# Shaping a nanobody interface against a DinB family protein

The starting design was a 115-residue nanobody, modelled against a DinB family protein from the Bacteroidota/Chlorobiota group. Every structure and outcome here came from computation, with no laboratory measurement.

Target: MRTLLTLIFGLLVFSGTAQNSIIDGLVTDFERGKTLSLAYIDAMPDDKFDFSPDDEAQTFAVQMLHMAQGTVGLSANGTGAASPFGQVNLAEDKANHTKARIAEITTEAFDFVISSVKEMDASTFDEIVERGPFKVSRLGWVQKAKEHLNHHRGQTAVYLRLNGVKPPQYNLF

Starting nanobody: QLQLVESGGGLVQAGGSMRLSCAASRNFDAVYAGWHRQAPGKQRELVAKIDTGEINYADSVKGRFTISRDNTKNTVYLQMNSLKVEDTAVYYCAAIFSFDFLPYWGQGTQVTVSS

The two are predicted to dock like this:
């Protein structure tokens, strides 16, 4: 009497987002960018949001709204996520030029970017996304979002100083 | 809502001229503005563009078409001369703005060139 022993190997299927050091670094950088940007917004006096250093420069309000919306749009070209803001230029609505509205919009913008970057598939980083003349990898678009936000926020440090405010401590790490 | 609206299309005899306009509902501070066209059964193709101060044309329209921008009117133009039957298409305005770097499209205007 031959007993056939059938060995059943269970296949464990793991699903989930693979951890990636580039994604983790980008998330950390955008989280720091959120914290510092909100600190800059809080530090500017409520009556100085329409301040501009000269007649041709954008106001503080426009600088921060452009920072928030540009970060969303540039990152979305890389992540493929749909912008939460629709087809409007947020800075063109004067109702958005208050400290409270800008803080709210900035929070929404960075939370969207952080969430969508967390969900990226690192195997697609080198895929090219074309936007008019711009032929940039998916990772490259997200890196440009970081470059663009720091450009605008960095300019506003001077706006704060011109209004007698010491900018919040810059933490690179 | 930011809108791009094309106008100036219609019926024209071969050899004729036509000017298309693309008006933005707000300031036209685009980092890219262009005209594209789609003939029946064909893919949409670039016709003419302005970006970063550079103007470029498709080979099929060079010397016949001129793109220009009037920032005081928030408008981009396409002057089309020496029109040919193969220029028959729906013409679309496209732009990319510095506030979000996302693409915007108009609804299109029909250009029909009769022999």

Residues are numbered sequentially along each chain, not by an antibody scheme. The nanobody's CDR3 loop laid Phe99 through Leu102 against a helical stretch of the target, from Gln69 to Asn77. All three CDR loops met a second target patch, Arg131 to Phe134. Framework residues touched target Gln87, and binder Arg26 formed a salt bridge with target Glu92.

Each candidate was built from, and compared with, the incumbent, the best design so far.

## 1. Pro103Glu

Pro103, in CDR3, rested against target Arg131. With glutamate there, the candidate came out far ahead in the prediction and became the incumbent. Glu103 kept that contact and added a hydrogen bond to the backbone of target Gly132. This bond, which a proline side chain cannot make, probably helped, as may the negative charge beside an arginine.

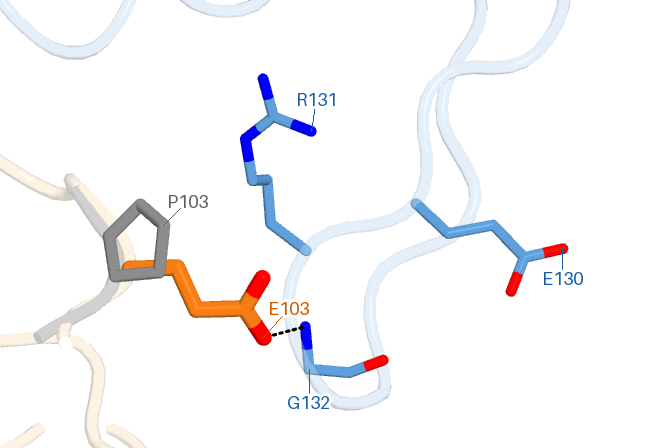
Pro103Glu beside target Glu130, Arg131 and Gly132, with the old side chain gray, the new one orange and target residues blue. Dashes in these pictures mark polar contacts in a single prediction; only those that persist from model to model count as bonds in the text.

## 2. Asp51Leu and Thr52Tyr

In CDR2, Asp51 only grazed target Pro133, and Thr52 had no lasting contact. The pair of mutations was predicted to be advantageous and was carried forward. Leu51 packed against target Pro133 and Phe134, and Tyr52 also met Phe134. Aliphatic and aromatic groups plausibly suited this nonpolar patch better than small polar ones, although neither mutation was tested alone.

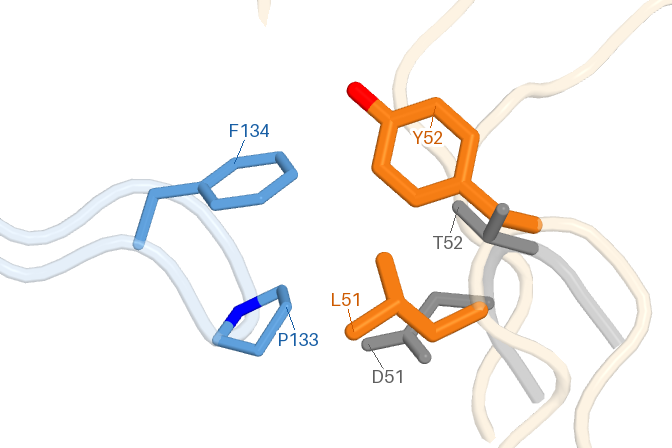
Asp51Leu and Thr52Tyr with target Pro133 and Phe134.

## 3. Tyr52Asn and Phe99Trp

Tyr52 leaned on target Phe134, while Phe99 in CDR3 sat against target Gln69, Val88 and Asn89, its backbone hydrogen-bonded to that of Gly70. The candidate was inferior by the score and was set aside. Asn52 lost touch with the target, and Trp99 lost Val88, though binder Phe101 gained contact with target Gly70. Either loss of packing could have been responsible.

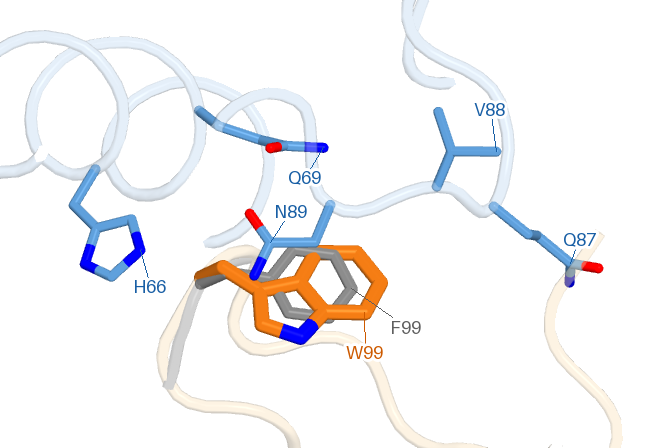
Phe99Trp among target His66, Gln69, Gln87, Val88 and Asn89.

## 4. Phe99Asn and Asp100Gly

This candidate changed Phe99 together with Asp100, both of which touched target Gln69. It came out far behind the incumbent in the prediction. The nanobody shifted, with Asn99 meeting target His66 and Gly100 making only glancing contacts. Some new contacts formed, but the hydrogen bonds to target Gly70 and Asn77 disappeared. Removing a ring while adding a flexible glycine may have unseated the loop.

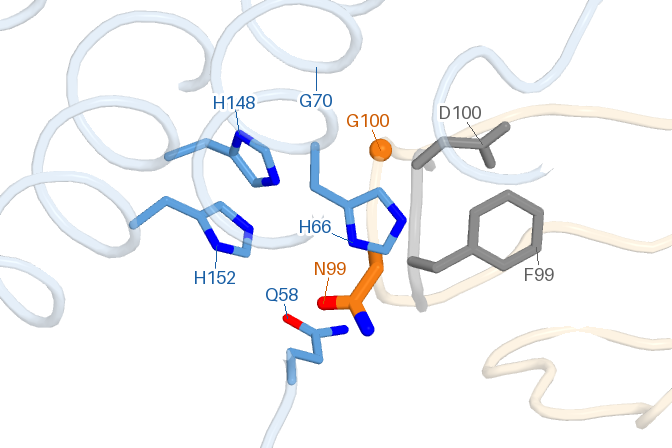
Phe99Asn and Asp100Gly near target His66, Gly70 and His148, with the old binder overlaid on the new pose.

## 5. Tyr52Asn and Phe101Trp

Tyr52 contacted target Phe134, and Phe101 in CDR3 lay against target Leu74 and His148. Together the mutations were predicted to be tolerated, with no real gain, so the incumbent stayed. Asn52 again had no stable partner, while Trp101 kept Leu74 and exchanged His148 for Phe134. A gain at one position may have offset a loss at the other, or both effects may have been small.

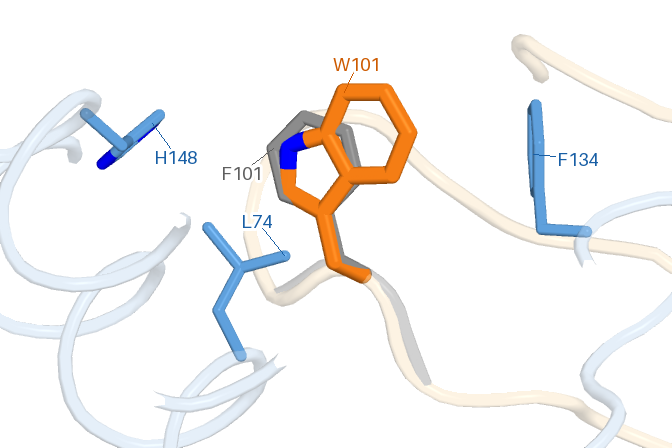
Phe101Trp with target Leu74, Phe134 and His148.

## 6. Asp100Thr and Phe101Gln

Asp100 touched target Gln69, and Phe101, besides its packing, made a backbone hydrogen bond to target Asn77. By the model, this candidate was far less likely to bind, and it was dropped. Thr100 merely brushed the surface. Gln101 lay against target Gly70 and Leu74 without the Asn77 bond, and binder Phe99 lost target Val88. A polar amide was probably a poor substitute for a ring beside leucine, though the threonine may have shared the blame.

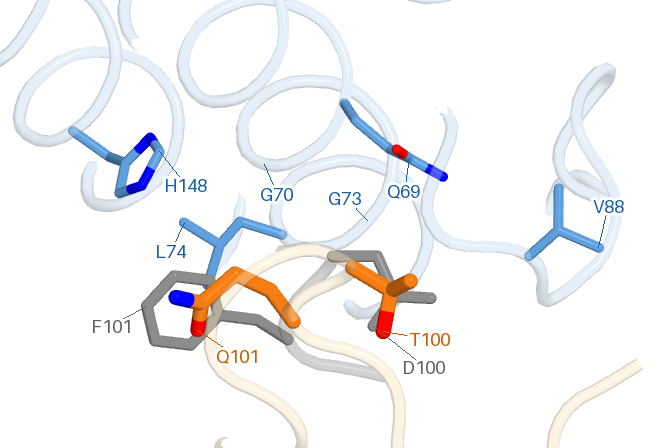
Asp100Thr and Phe101Gln amid target Gln69, Gly70, Gly73, Leu74, Val88 and His148.

## 7. Ile96Pro and Phe101Ser

Ile96 in CDR3 bridged target Arg131 and Phe134, while Phe101 covered target Leu74 and His148. The combination was predicted to be severely damaging and was discarded. No reliable pose emerged, so contacts could not explain the result. On general grounds, proline could have distorted the base of the loop, and serine offered little packing surface.

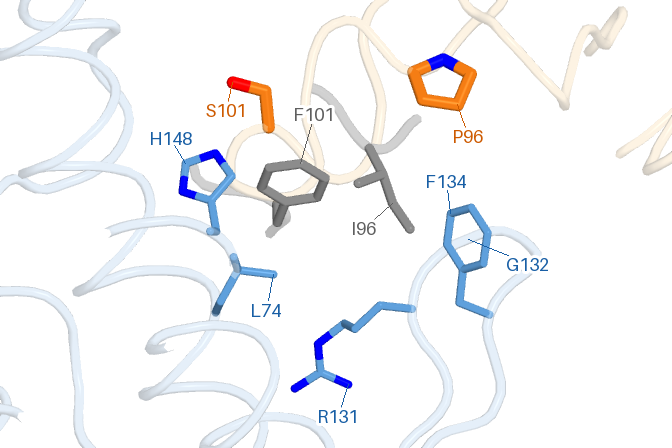
Ile96Pro and Phe101Ser with target Leu74, Arg131, Gly132, Phe134 and His148.

## 8. Phe99Leu

Here Phe99, the partner of target Gln69, Val88 and Asn89, was changed alone. The candidate came out behind in the prediction, and phenylalanine stayed. Leu99 kept Gln69, Asn89 and the backbone bond to target Gly70, but no longer reached Val88. Hydrogen bonds gained elsewhere in CDR3 did not compensate, which suggested that the shape of the phenyl ring mattered beyond simple hydrophobicity.

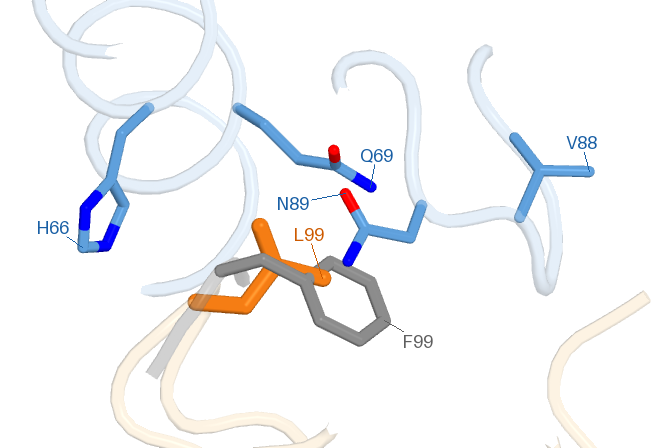
Phe99Leu beside target His66, Gln69, Val88 and Asn89.

## 9. Arg26Tyr and Phe99Gln

Arg26 in CDR1 lay against target Glu92, and Phe99 spanned target Gln69, Val88 and Asn89. Replacing both was predicted to be harmful, and neither mutation was kept. Gln99 held only target Asn89 and the Gly70 backbone bond, while Tyr26 settled on Val88 and Asn89. Covering Val88 from another loop apparently could not make up for losing both the phenyl ring and the positive charge near Glu92.

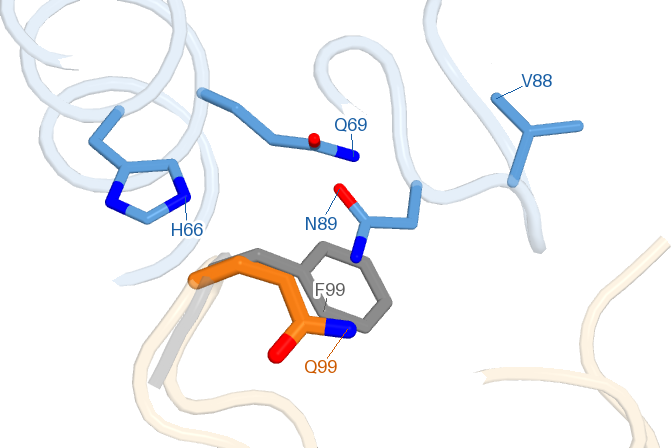
Phe99Gln with target His66, Gln69, Val88 and Asn89.

## 10. Tyr52Phe and Leu102Thr

Tyr52 touched target Phe134, and Leu102 in CDR3 covered target Gly73. The candidate was inferior to the incumbent by the score. Both new residues kept the same partners, so the contacts offered no explanation. Threonine may have covered the exposed helix surface at the glycine less fully, or the tyrosine hydroxyl may have mattered.

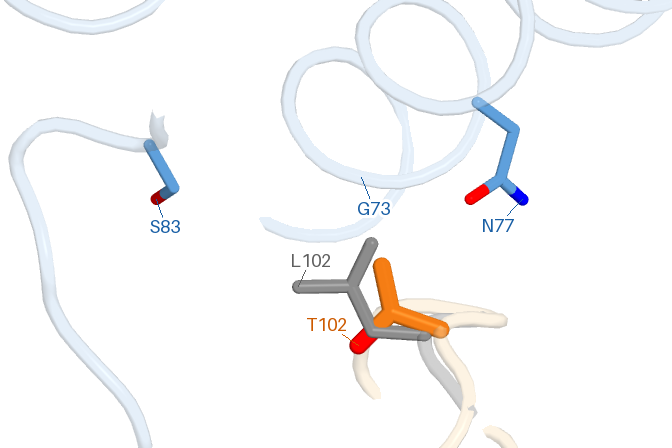
Leu102Thr near target Gly73, Asn77 and Ser83.

## 11. Leu51Val and Tyr104Asp

Leu51 sat on target Pro133 and Phe134, and Tyr104, at the end of CDR3, on target Gln87. The mutations were predicted to be harmless but no improvement, leaving the incumbent in place. Val51 retained both partners, whereas Asp104 scarcely reached Gln87. A smaller nonpolar residue thus seemed adequate at position 51, and the ring at 104 seemed dispensable.

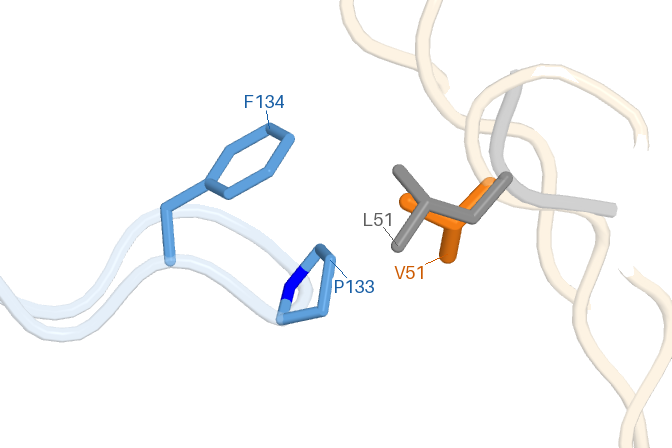
Leu51Val against target Pro133 and Phe134.

## 12. Asn27Lys and Phe101Trp

Asn27 in CDR1 skimmed target Glu92, and Phe101 contacted target Leu74 and His148. This candidate was superior by the score and became the incumbent. Trp101 packed against target Leu74 and Phe134 and kept the backbone bond to Asn77, while Lys27 still only grazed Glu92.

The larger indole may have helped by linking the two target patches, a benefit perhaps masked in candidate 5 by the loss of Tyr52. Attraction between lysine and glutamate could also have contributed.

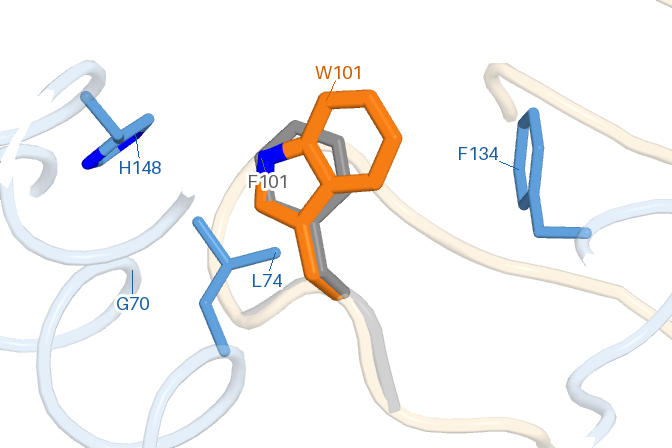
Phe101Trp among target Gly70, Leu74, Phe134 and His148.

## 13. Lys27Asn and Phe99Ser

Lys27, at the fringe of target Glu92, reverted to asparagine, and serine replaced the ring lying on target Gln69, Val88 and Asn89. The result was less likely to bind, by the model, and was not retained. Asn27 made a backbone hydrogen bond to Glu92, but Ser99 kept only its backbone bond to target Gly70. Lost packing was a likely cause, though the lysine's charge went too.

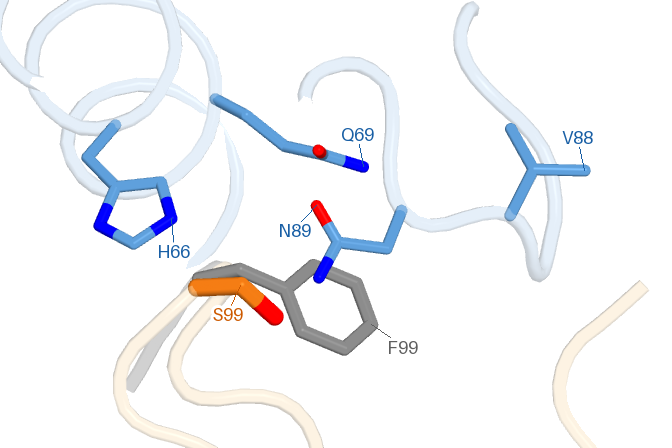
Phe99Ser beside target His66, Gln69, Val88 and Asn89.

## 14. Leu102Gly and Glu103Trp

Leu102 covered target Gly73, while Glu103 touched target Arg131 and hydrogen-bonded to Gly132. The candidate fell behind the incumbent in the prediction. Gly102 made no persistent contact. Trp103 lay against Arg131 and Gly132 without the hydrogen bond, and binder Tyr32 lost its own contact with Gly132. Added bulk apparently did not repay the combined loss of the leucine and the polar interaction.

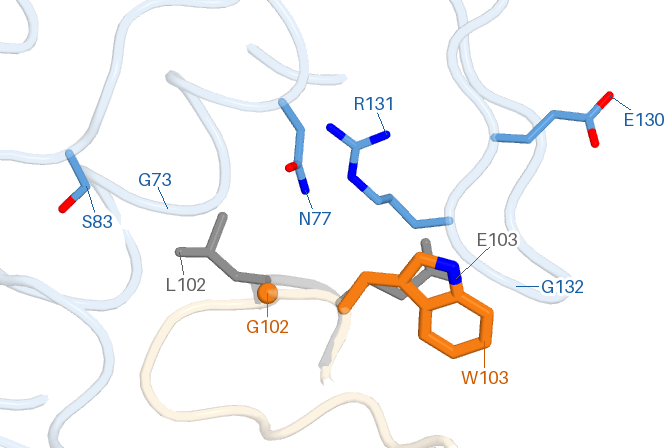
Leu102Gly and Glu103Trp with target Gly73, Asn77, Ser83, Glu130, Arg131 and Gly132.

## 15. Phe99Ser and Leu102Ile

Serine again replaced the ring beside target Gln69, Val88 and Asn89, and Leu102, over target Gly73, became its isomer. The pair was predicted to be damaging, so the incumbent stood. Ser99 touched target His66 and kept the Gly70 bond but lost the ring's partners. Ile102 no longer held Gly73, perhaps because it branches closer to the backbone. Both losses may have counted.

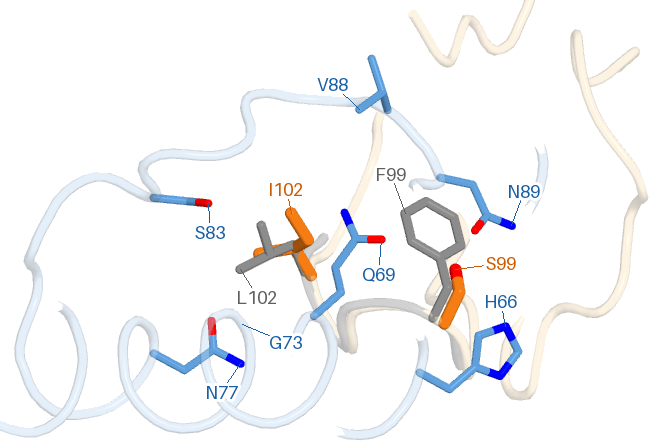
Phe99Ser and Leu102Ile near target His66, Gln69, Gly73, Val88 and Asn89.

## 16. Tyr32Pro and Ser98Asp

Tyr32 in CDR1 rested on target Gly132 and Pro133, while Ser98 in CDR3 had no stable contact in the incumbent. The candidate was far inferior by the score and was rejected. Pro32 kept only Pro133, Asp98 found no partner, and binder Phe99 lost its backbone bond to target Gly70. Binder Gln1 also left target Gln87. These scattered losses suggested that the proline, the new charge or both had disturbed the nanobody's seating.

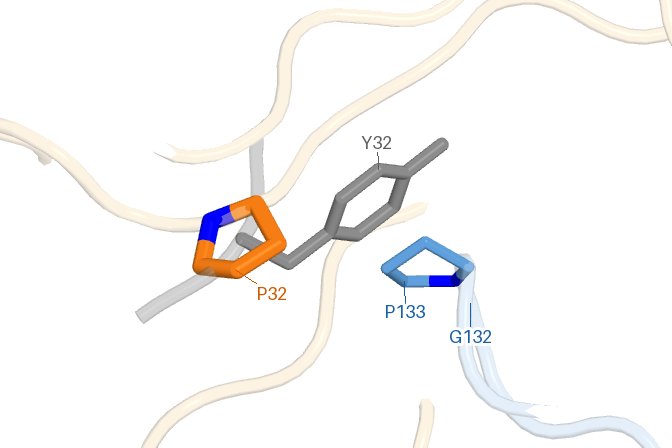
Tyr32Pro beside target Gly132 and Pro133.

## The final design and what the target favored

Candidate 12 was the best overall and came out far ahead of the start in the prediction. It carried Asn27Lys, Asp51Leu, Thr52Tyr, Phe101Trp and Pro103Glu.

Final nanobody: QLQLVESGGGLVQAGGSMRLSCAASRKFDAVYAGWHRQAPGKQRELVAKILYGEINYADSVKGRFTISRDNTKNTVYLQMNSLKVEDTAVYYCAAIFSFDWLEYWGQGTQVTVSS

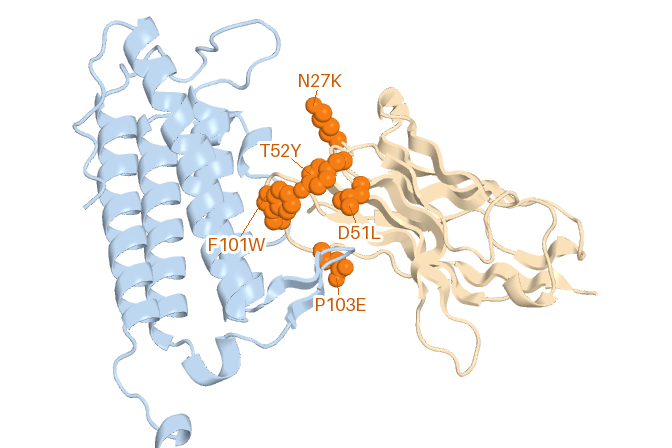
The final complex, with the target pale blue, the binder pale orange and side chains that differ from the start as orange spheres.

The predictions favored a CDR3 that presented large nonpolar side chains to the target helix: phenylalanine at 99 reaching target Val88, an aromatic ring at 101 over Leu74, and leucine at 102 over Gly73. Backbone hydrogen bonds to target Gly70 and Asn77 accompanied this packing.

At the target's Arg131 to Phe134 patch, they favored glutamate at binder position 103, the only gain traced to a single mutation, along with an aliphatic residue at 51 and tyrosine at 52. Binder Tyr32, Ile96 and Trp101 also covered this patch, while position 104 appeared permissive.

The clearest thing to avoid was replacing Phe99, since every candidate that did so fell behind. The predictions also disfavored combinations that placed small or polar residues at 101 or 102, or proline at 32 or 96.